The starting design is a 67-residue minibinder that rests its first and third helices against the target, a DUF177 domain-containing protein from an Eisenbacteria bacterium.

Starting binder: QRYISYYELYKVAKEFALEYREEARENGKASEEELEKELEELLEEYEGYSKSAKENVLKKVIRKAFQ

Target: MDPHAPFLLRLSTVEEGESHREMVGSPEELAFQGDGFEPEGPISFRARIYRIGDRMEIRGPVRTKVRQTCGRCLEPVVSEVEAEVRVFAEPPDSRDPREREEVREDDLGIVYHDGQSVDLTDEVRQVLLVEVPWHPTCREDCRGLCPRCGANRNGDGCACTEDPVDPRWRALLDLREKAEE

Predicted starting complex, target first:
């Protein structure tokens, strides 16, 4: 439970005006987990910070990798996931639930700091989760599995002989394959 | 009472869209405009998010649901 330190920003270390920070954490440290994928590496955030007094805007790309199952051939696939963080950190005595609702345009969030640090863990986790693919493919031209024997058609593993197919059936098969993309 | 995280808002929309798509396949009727309208109505029930944030969720879900 100890360190949410990778994505904890200490105010005493943040200069007035513009500065930059790179933060790296593990999926475990961010509780980065969900349905349909496995984490496949560290989570990195390259933040630009604009500070004025005890308020700051923190923005930049966050990146990681996830492992999933190809939607066509069922082989493992590793996808790069990139999301954009943009949060506005405010002091605790400025909290007004209704005002925060009005400031959430364009995915902008408000994080309230405790006067000492800003914890970005929840925001980083959430923007990444939203960007995880629903049905990734291992490659754009993945041929999938043979409908007859189940072999992976991207290699030399299928020995099924091609039987003649009525052109009308061929057209239907092509439409079905496009619809499942 | 219905304050949820941004990811939970996205999941609500995603699950709705997946269910809609399955029903549309069974009924042979699917409309991006209809799903968009229903998602707008669904997401309006959640407070704590701007119209722009909800629109972003809706656009992401629609794009993934229809290609």
């Amino acid at each position: 439970m100890d360190p949410h330190a990778p994505f904890l920003l200490r105010l005493s270390t943040v200069e007035e005006g513009e500065s930059h920070r790179e933060m790296v954490g593990s999926p475990e440290e961010l509780a980065f987990q969900g349905d349909g994928f496995e984490p496949e590496g560290p989570i990195s955030f390259r933040a630009r910070i604009y500070r004025i007094g005890d308020r700051m805007e923190i923005r930049g790309p966050v990146r990681t990798k996830v492992r999933q199952t190809c939607g066509r051939c069922l082989e493992p696939v590793v996808s790069e996931v990139e999301a954009e963080v943009r949060v506005f950190a405010e002091p605790p005595d400025s909290r007004d639930p209704r005002e925060r609702e009005e400031v959430r345009e364009d995915d902008l969030g408000i994080v309230y700091h405790d006067g000492q640090s800003v914890d970005l863990t929840d925001e980083v986790r959430q923007v990444l989760l939203v960007e995880v693919p629903w049905h990734p493919t291992c490659r754009e031209d993945c041929r999938g599995l043979c409908p007859r024997c189940g072999a992976n058609r991207n290699g030399d593993g299928c020995a099924c002989t091609e039987d003649p197919v009525d052109p009308r059936w061929r057209a239907l098969l092509d439409l079905r394959e496009k619809a499942e993309e | 009472q219905r304050y949820i995280s941004y990811y939970e808002l996205y999941k609500v929309a995603k699950e709705f869209a997946l269910e809609y798509r399955e029903e549309a396949r069974e009924n042979g009727k699917a409309s991006e405009e209809e799903l968009e309208k229903e998602l707008e109505e669904l997401l309006e029930e959640y407070e704590g998010y701007s119209k722009s944030a909800k629109e972003n969720v809706l656009k992401k879900v629609i794009r993934k649901a229809f290609q």

The binder's Y6 and Y7 meet a target helix carrying Q126, L129 and V130. Its Y10, K14, L18, V61, K64 and A65 gather around target W134, in the following loop. Every structure and outcome here is computed, and binding has not been measured. Each mutant is built on and compared with the template, the best binder so far.

R21, in the binder's first helix, only grazes target H135. What does R21K do to affinity?

Predicted affinity stays about the same, and the template is kept. Lysine finds no lasting partner, and binder S50 slips off target E105. The arginine seems to contribute little here.

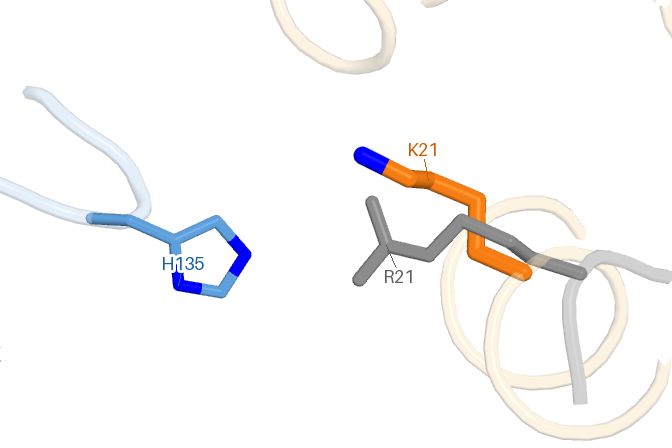
R21K beside target H135, with the old side chain gray, the new one orange and target residues blue. Here and below, any dashes link polar atoms that lie close in one sampled model; the text goes by what most predictions agree on, which may be fewer bonds.

Binder Y7 lies against target Q126 and L129, and its backbone hydrogen-bonds to Q126. Can Y7R be made without losing binding?

No, predicted binding drops. The mutant cannot be placed reliably on the target. A flexible, charged arginine probably covers the leucine less well than an aromatic ring.

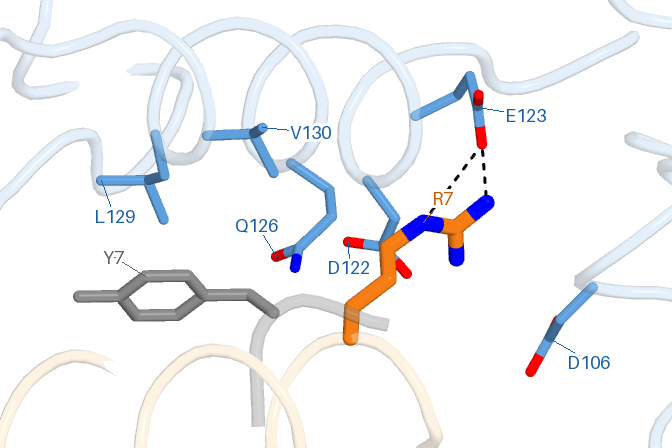
Y7R among target E123, Q126, L129 and V130.

Binder Y10 touches target V130 and W134 and hydrogen-bonds to the latter. How about Y10W?

It impairs predicted binding and leaves the docking uncertain. Tryptophan is still aromatic, but its extra bulk and missing hydroxyl may spoil the fit.

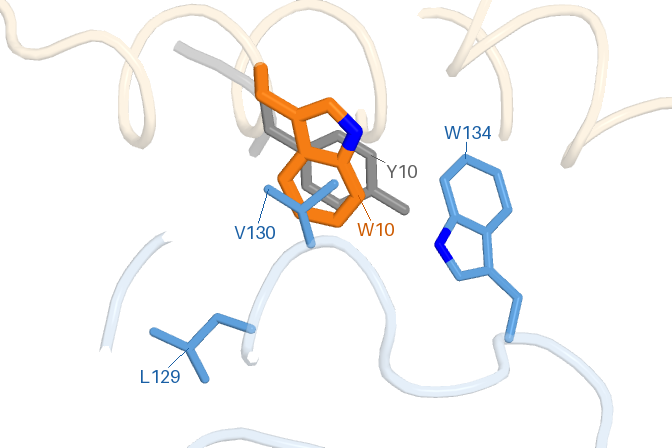
Y10W with target L129, V130 and W134.

V61, in the binder's third helix, presses against target W134. Does V61M weaken or strengthen the association?

It is predicted to weaken it, and no dependable arrangement emerges. The longer, more flexible methionine may be hard to accommodate where a compact valine sat.

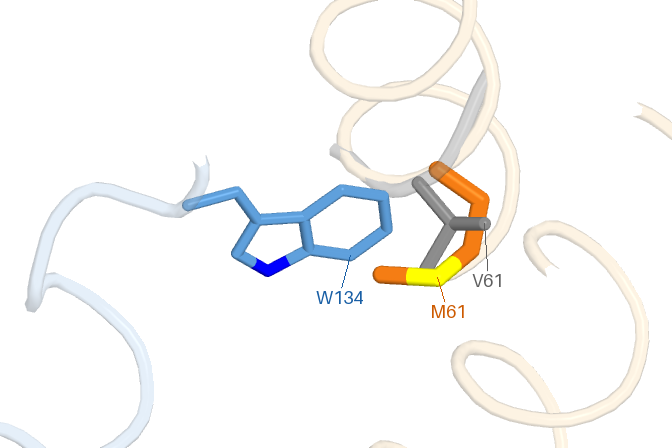
V61M next to target W134.

Binder S50, in a loop, touches target E105 and hydrogen-bonds to its backbone, while V61 meets W134. Following S50D+V61I, how does the binder compare with the template?

It is expected to bind comparably and is not adopted. D50 only brushes target R104, E105 and D106, while I61 keeps the W134 contact. Isoleucine, branched like valine, may fit where methionine does not, though neither substitution is tested alone.

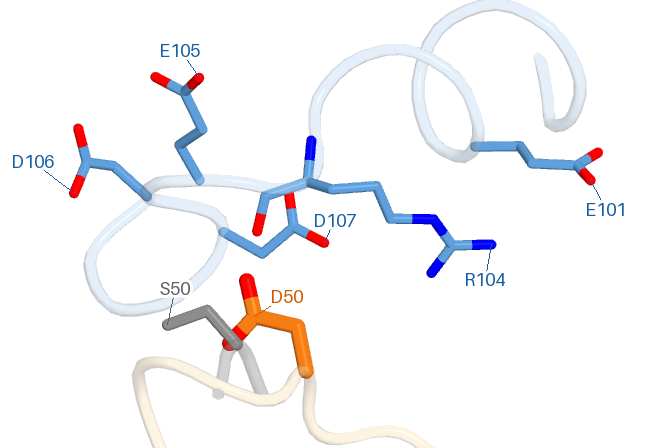
S50D near target R104, E105, D106 and D107.

S5, just before the binder's first helix, skims target Q126. How does S5T measure up?

It probably matches the template in the prediction. Threonine touches Q126 just as lightly, so its extra methyl appears to add little. Binder S50 again leaves target E105.

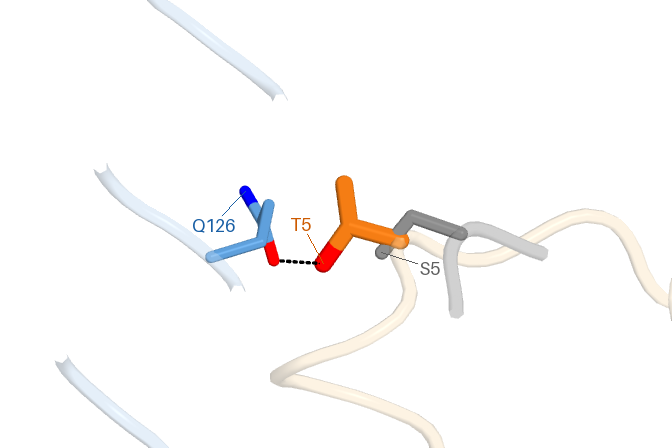
S5T beside target Q126.

Binder K14 leans on target W134, and the loop residue G48 has no regular partner. What does K14Y+G48H do to affinity?

It reduces predicted affinity, and the binder's position becomes unclear. Tyrosine could crowd W134, or histidine could restrict a loop that glycine kept flexible; the effects cannot be separated.

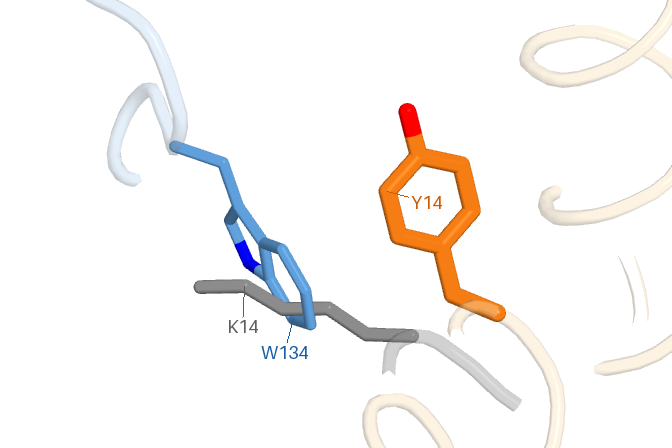
K14Y next to target W134.

Binder R21 still has only its faint contact with target H135. Can R21Y be made without losing binding?

Yes, predicted binding holds steady, so the template stays. Tyrosine engages nothing consistently. Elsewhere, binder K64 gains contact with target E131, and S50 loses E105. As with lysine, the position seems too peripheral to matter much.

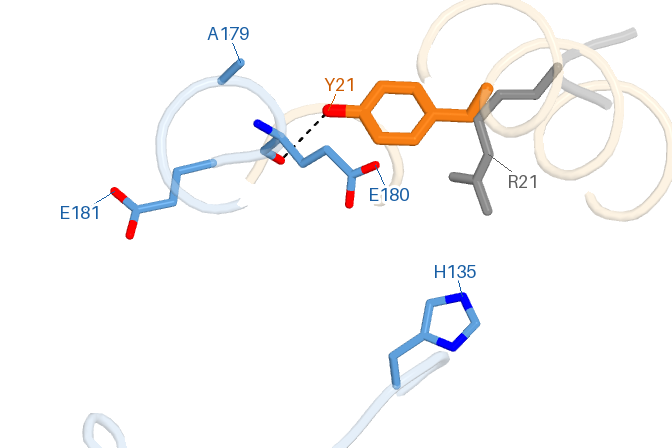
R21Y with target H135, A179, E180 and E181.

Binder Y10 offers a ring to target V130 and W134, plus a hydrogen bond to W134. And Y10D?

It impairs modelled binding, with no trustworthy placement. Aspartate removes the ring and would put a charge against nonpolar groups, both plausible costs.

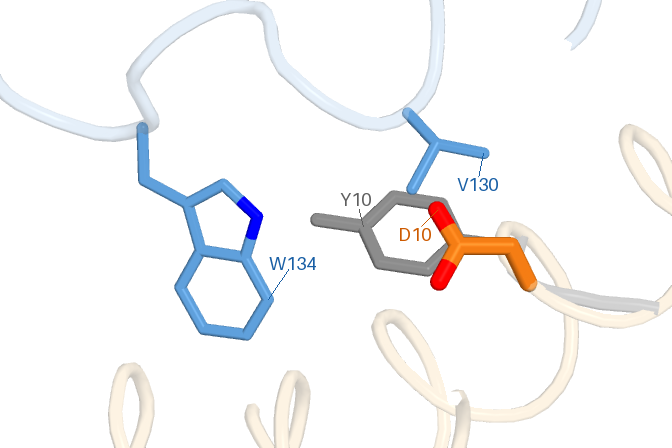
Y10D, laid onto the earlier design's pose, with target V130 and W134.

Y49, in the binder loop before the third helix, has no stable contact with the target. Does Y49Q weaken or strengthen the association?

It strengthens the predicted association, and this mutant becomes the template. Glutamine merely grazes target V103, too little to explain the gain.

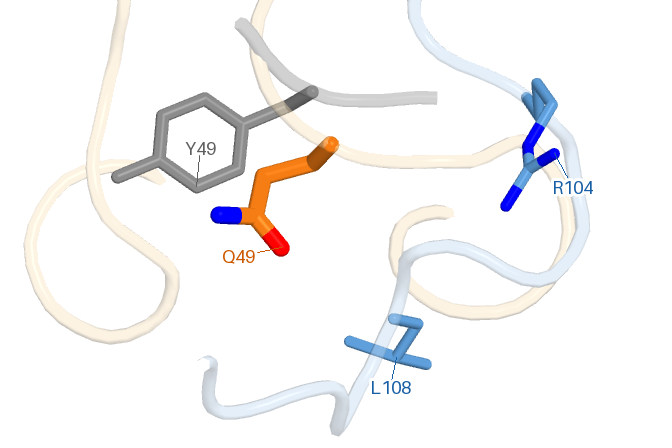
Y49Q near target R104 and L108.

In this template, binder Y10 touches target V130 and hydrogen-bonds to both its backbone and W134. Following Y10L, how does the binder compare?

It is predicted to bind far worse, and its placement is unreliable. Leucine is nonpolar but cannot make those side-chain hydrogen bonds. Taken with tryptophan and aspartate, this suggests the site needs tyrosine's particular combination of ring size and hydroxyl.

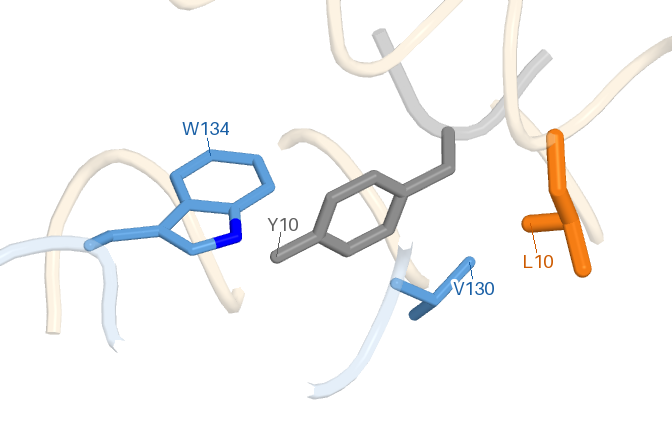
Y10L with target V130 and W134.

In the binder's third helix, N56 has no steady partner, while K64 touches target W134 and hydrogen-bonds to the backbone of V130 and V132. How does N56R+K64Q measure up?

It outperforms the template in the prediction and replaces it. R56 forms a salt bridge with target D107, although it also nears the like-charged R86. Q64 stays against W134 and hydrogen-bonds to its backbone, while its own backbone bonds to target H135. Binder Y6 also reaches target V127. Arginine plausibly suits the acidic loop, and glutamine's amide the exposed backbone, but either could drive the gain.

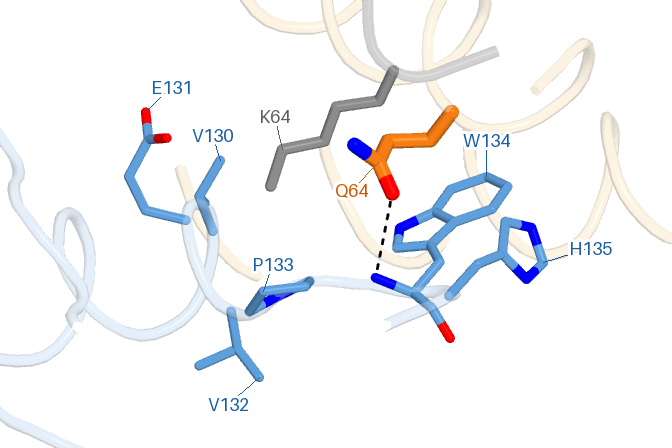
K64Q along target V130, E131, V132, P133, W134 and H135.

Binder G48 still lacks a partner, and A53, in the third helix, hydrogen-bonds through its backbone to target D107. What does G48A+A53M do to affinity?

It raises predicted affinity, and both substitutions are carried forward. The binder shifts, with M53 settling against target L108 and A48 brushing R104. Binder Y6 gains contact with target Q126, while R56 loses its D107 salt bridge. New nonpolar contact at L108 is a plausible benefit, though alanine's share is unknown.

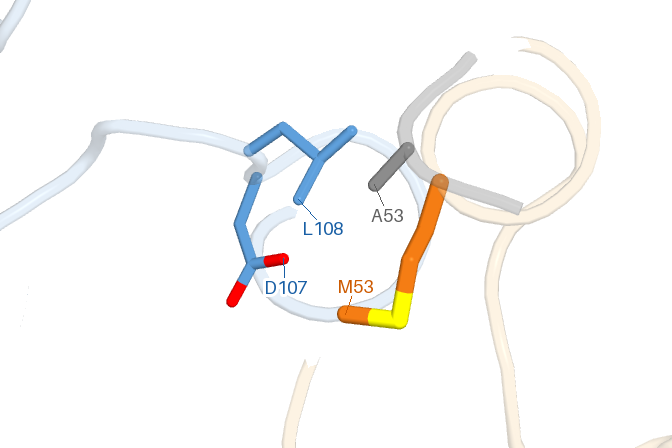
A53M beside target D107 and L108.

K60, in the binder's third helix, touches target V130 and E131 and forms a salt bridge with the latter. Can K60Q be made without losing binding?

Yes, predicted binding improves, giving a new template. Glutamine gives up the salt bridge but stays against V130 and hydrogen-bonds to its backbone. Binder R56 now bonds to the backbone of target D106, and Q64 reaches target P133. These contacts may outweigh a charge pair, which often contributes little when exposed to water.

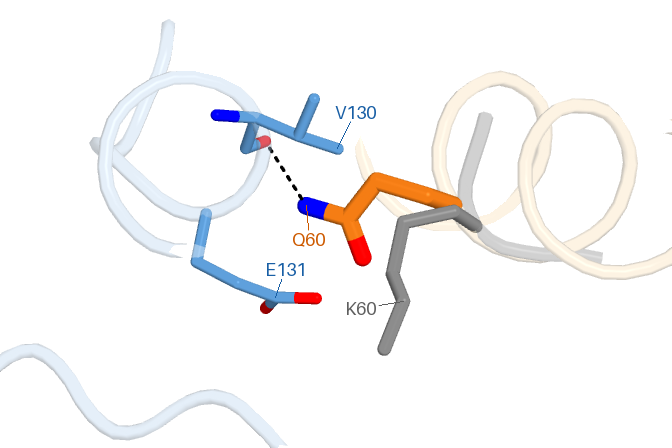
K60Q with target V130 and E131.

Binder Y6 now touches target L108, Q126, V127 and V130, and its backbone bonds to Q126. Binder R56 lies against target D106 and L108 and bonds to the backbone of E84 and D106. What about Y6W+R56M?

It sharply impairs predicted binding and is dropped. W6 keeps the same neighbors but not the hydrogen bond, and M56 retains only L108. The binder shifts: Y7, A17 and Q64 gain contacts around target V130 and W134, but S5 and Y7 lose hydrogen bonds to target Q126, as does Q49 to target I110. The lost polar anchoring may explain the fall, though neither substitution can be blamed alone.

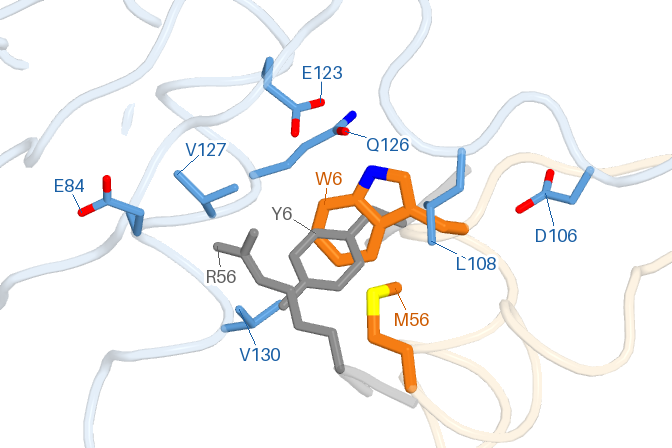
Y6W+R56M among target E84, D106, L108, Q126, V127 and V130.

The best design overall carries G48A+Y49Q+A53M+N56R+K60Q+K64Q. It is predicted to bind far better than the starting design, with a confidently modelled interface.

Final binder: QRYISYYELYKVAKEFALEYREEARENGKASEEELEKELEELLEEYEAQSKSMKERVLKQVIRQAFQ

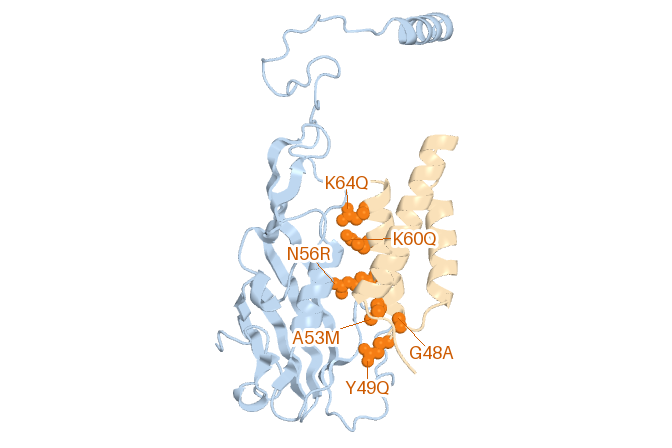
The final complex, with the target pale blue, the binder pale orange and side chains that differ from the start as orange spheres.

The predictions favor a binder that covers the target's nonpolar patch at L108, V127, L129, V130 and W134 and hydrogen-bonds to the backbone around it. Tyrosines at binder positions 6, 7 and 10 anchor the first helix, with the clearest preference at 10. K14, L18, A65 and a compact, branched residue at 61 surround target W134. Glutamine suits 49, 60 and 64, where it ends up bonding to target backbone. Methionine at 53 and arginine at 56 engage the target's D106–L108 loop, although, like Q64, they are supported only by paired substitutions. Binder positions 5 and 21 tolerate the changes tried. The models argue against replacing Y10, putting arginine at 7 or methionine at 61, and using the pairs K14Y+G48H or Y6W+R56M.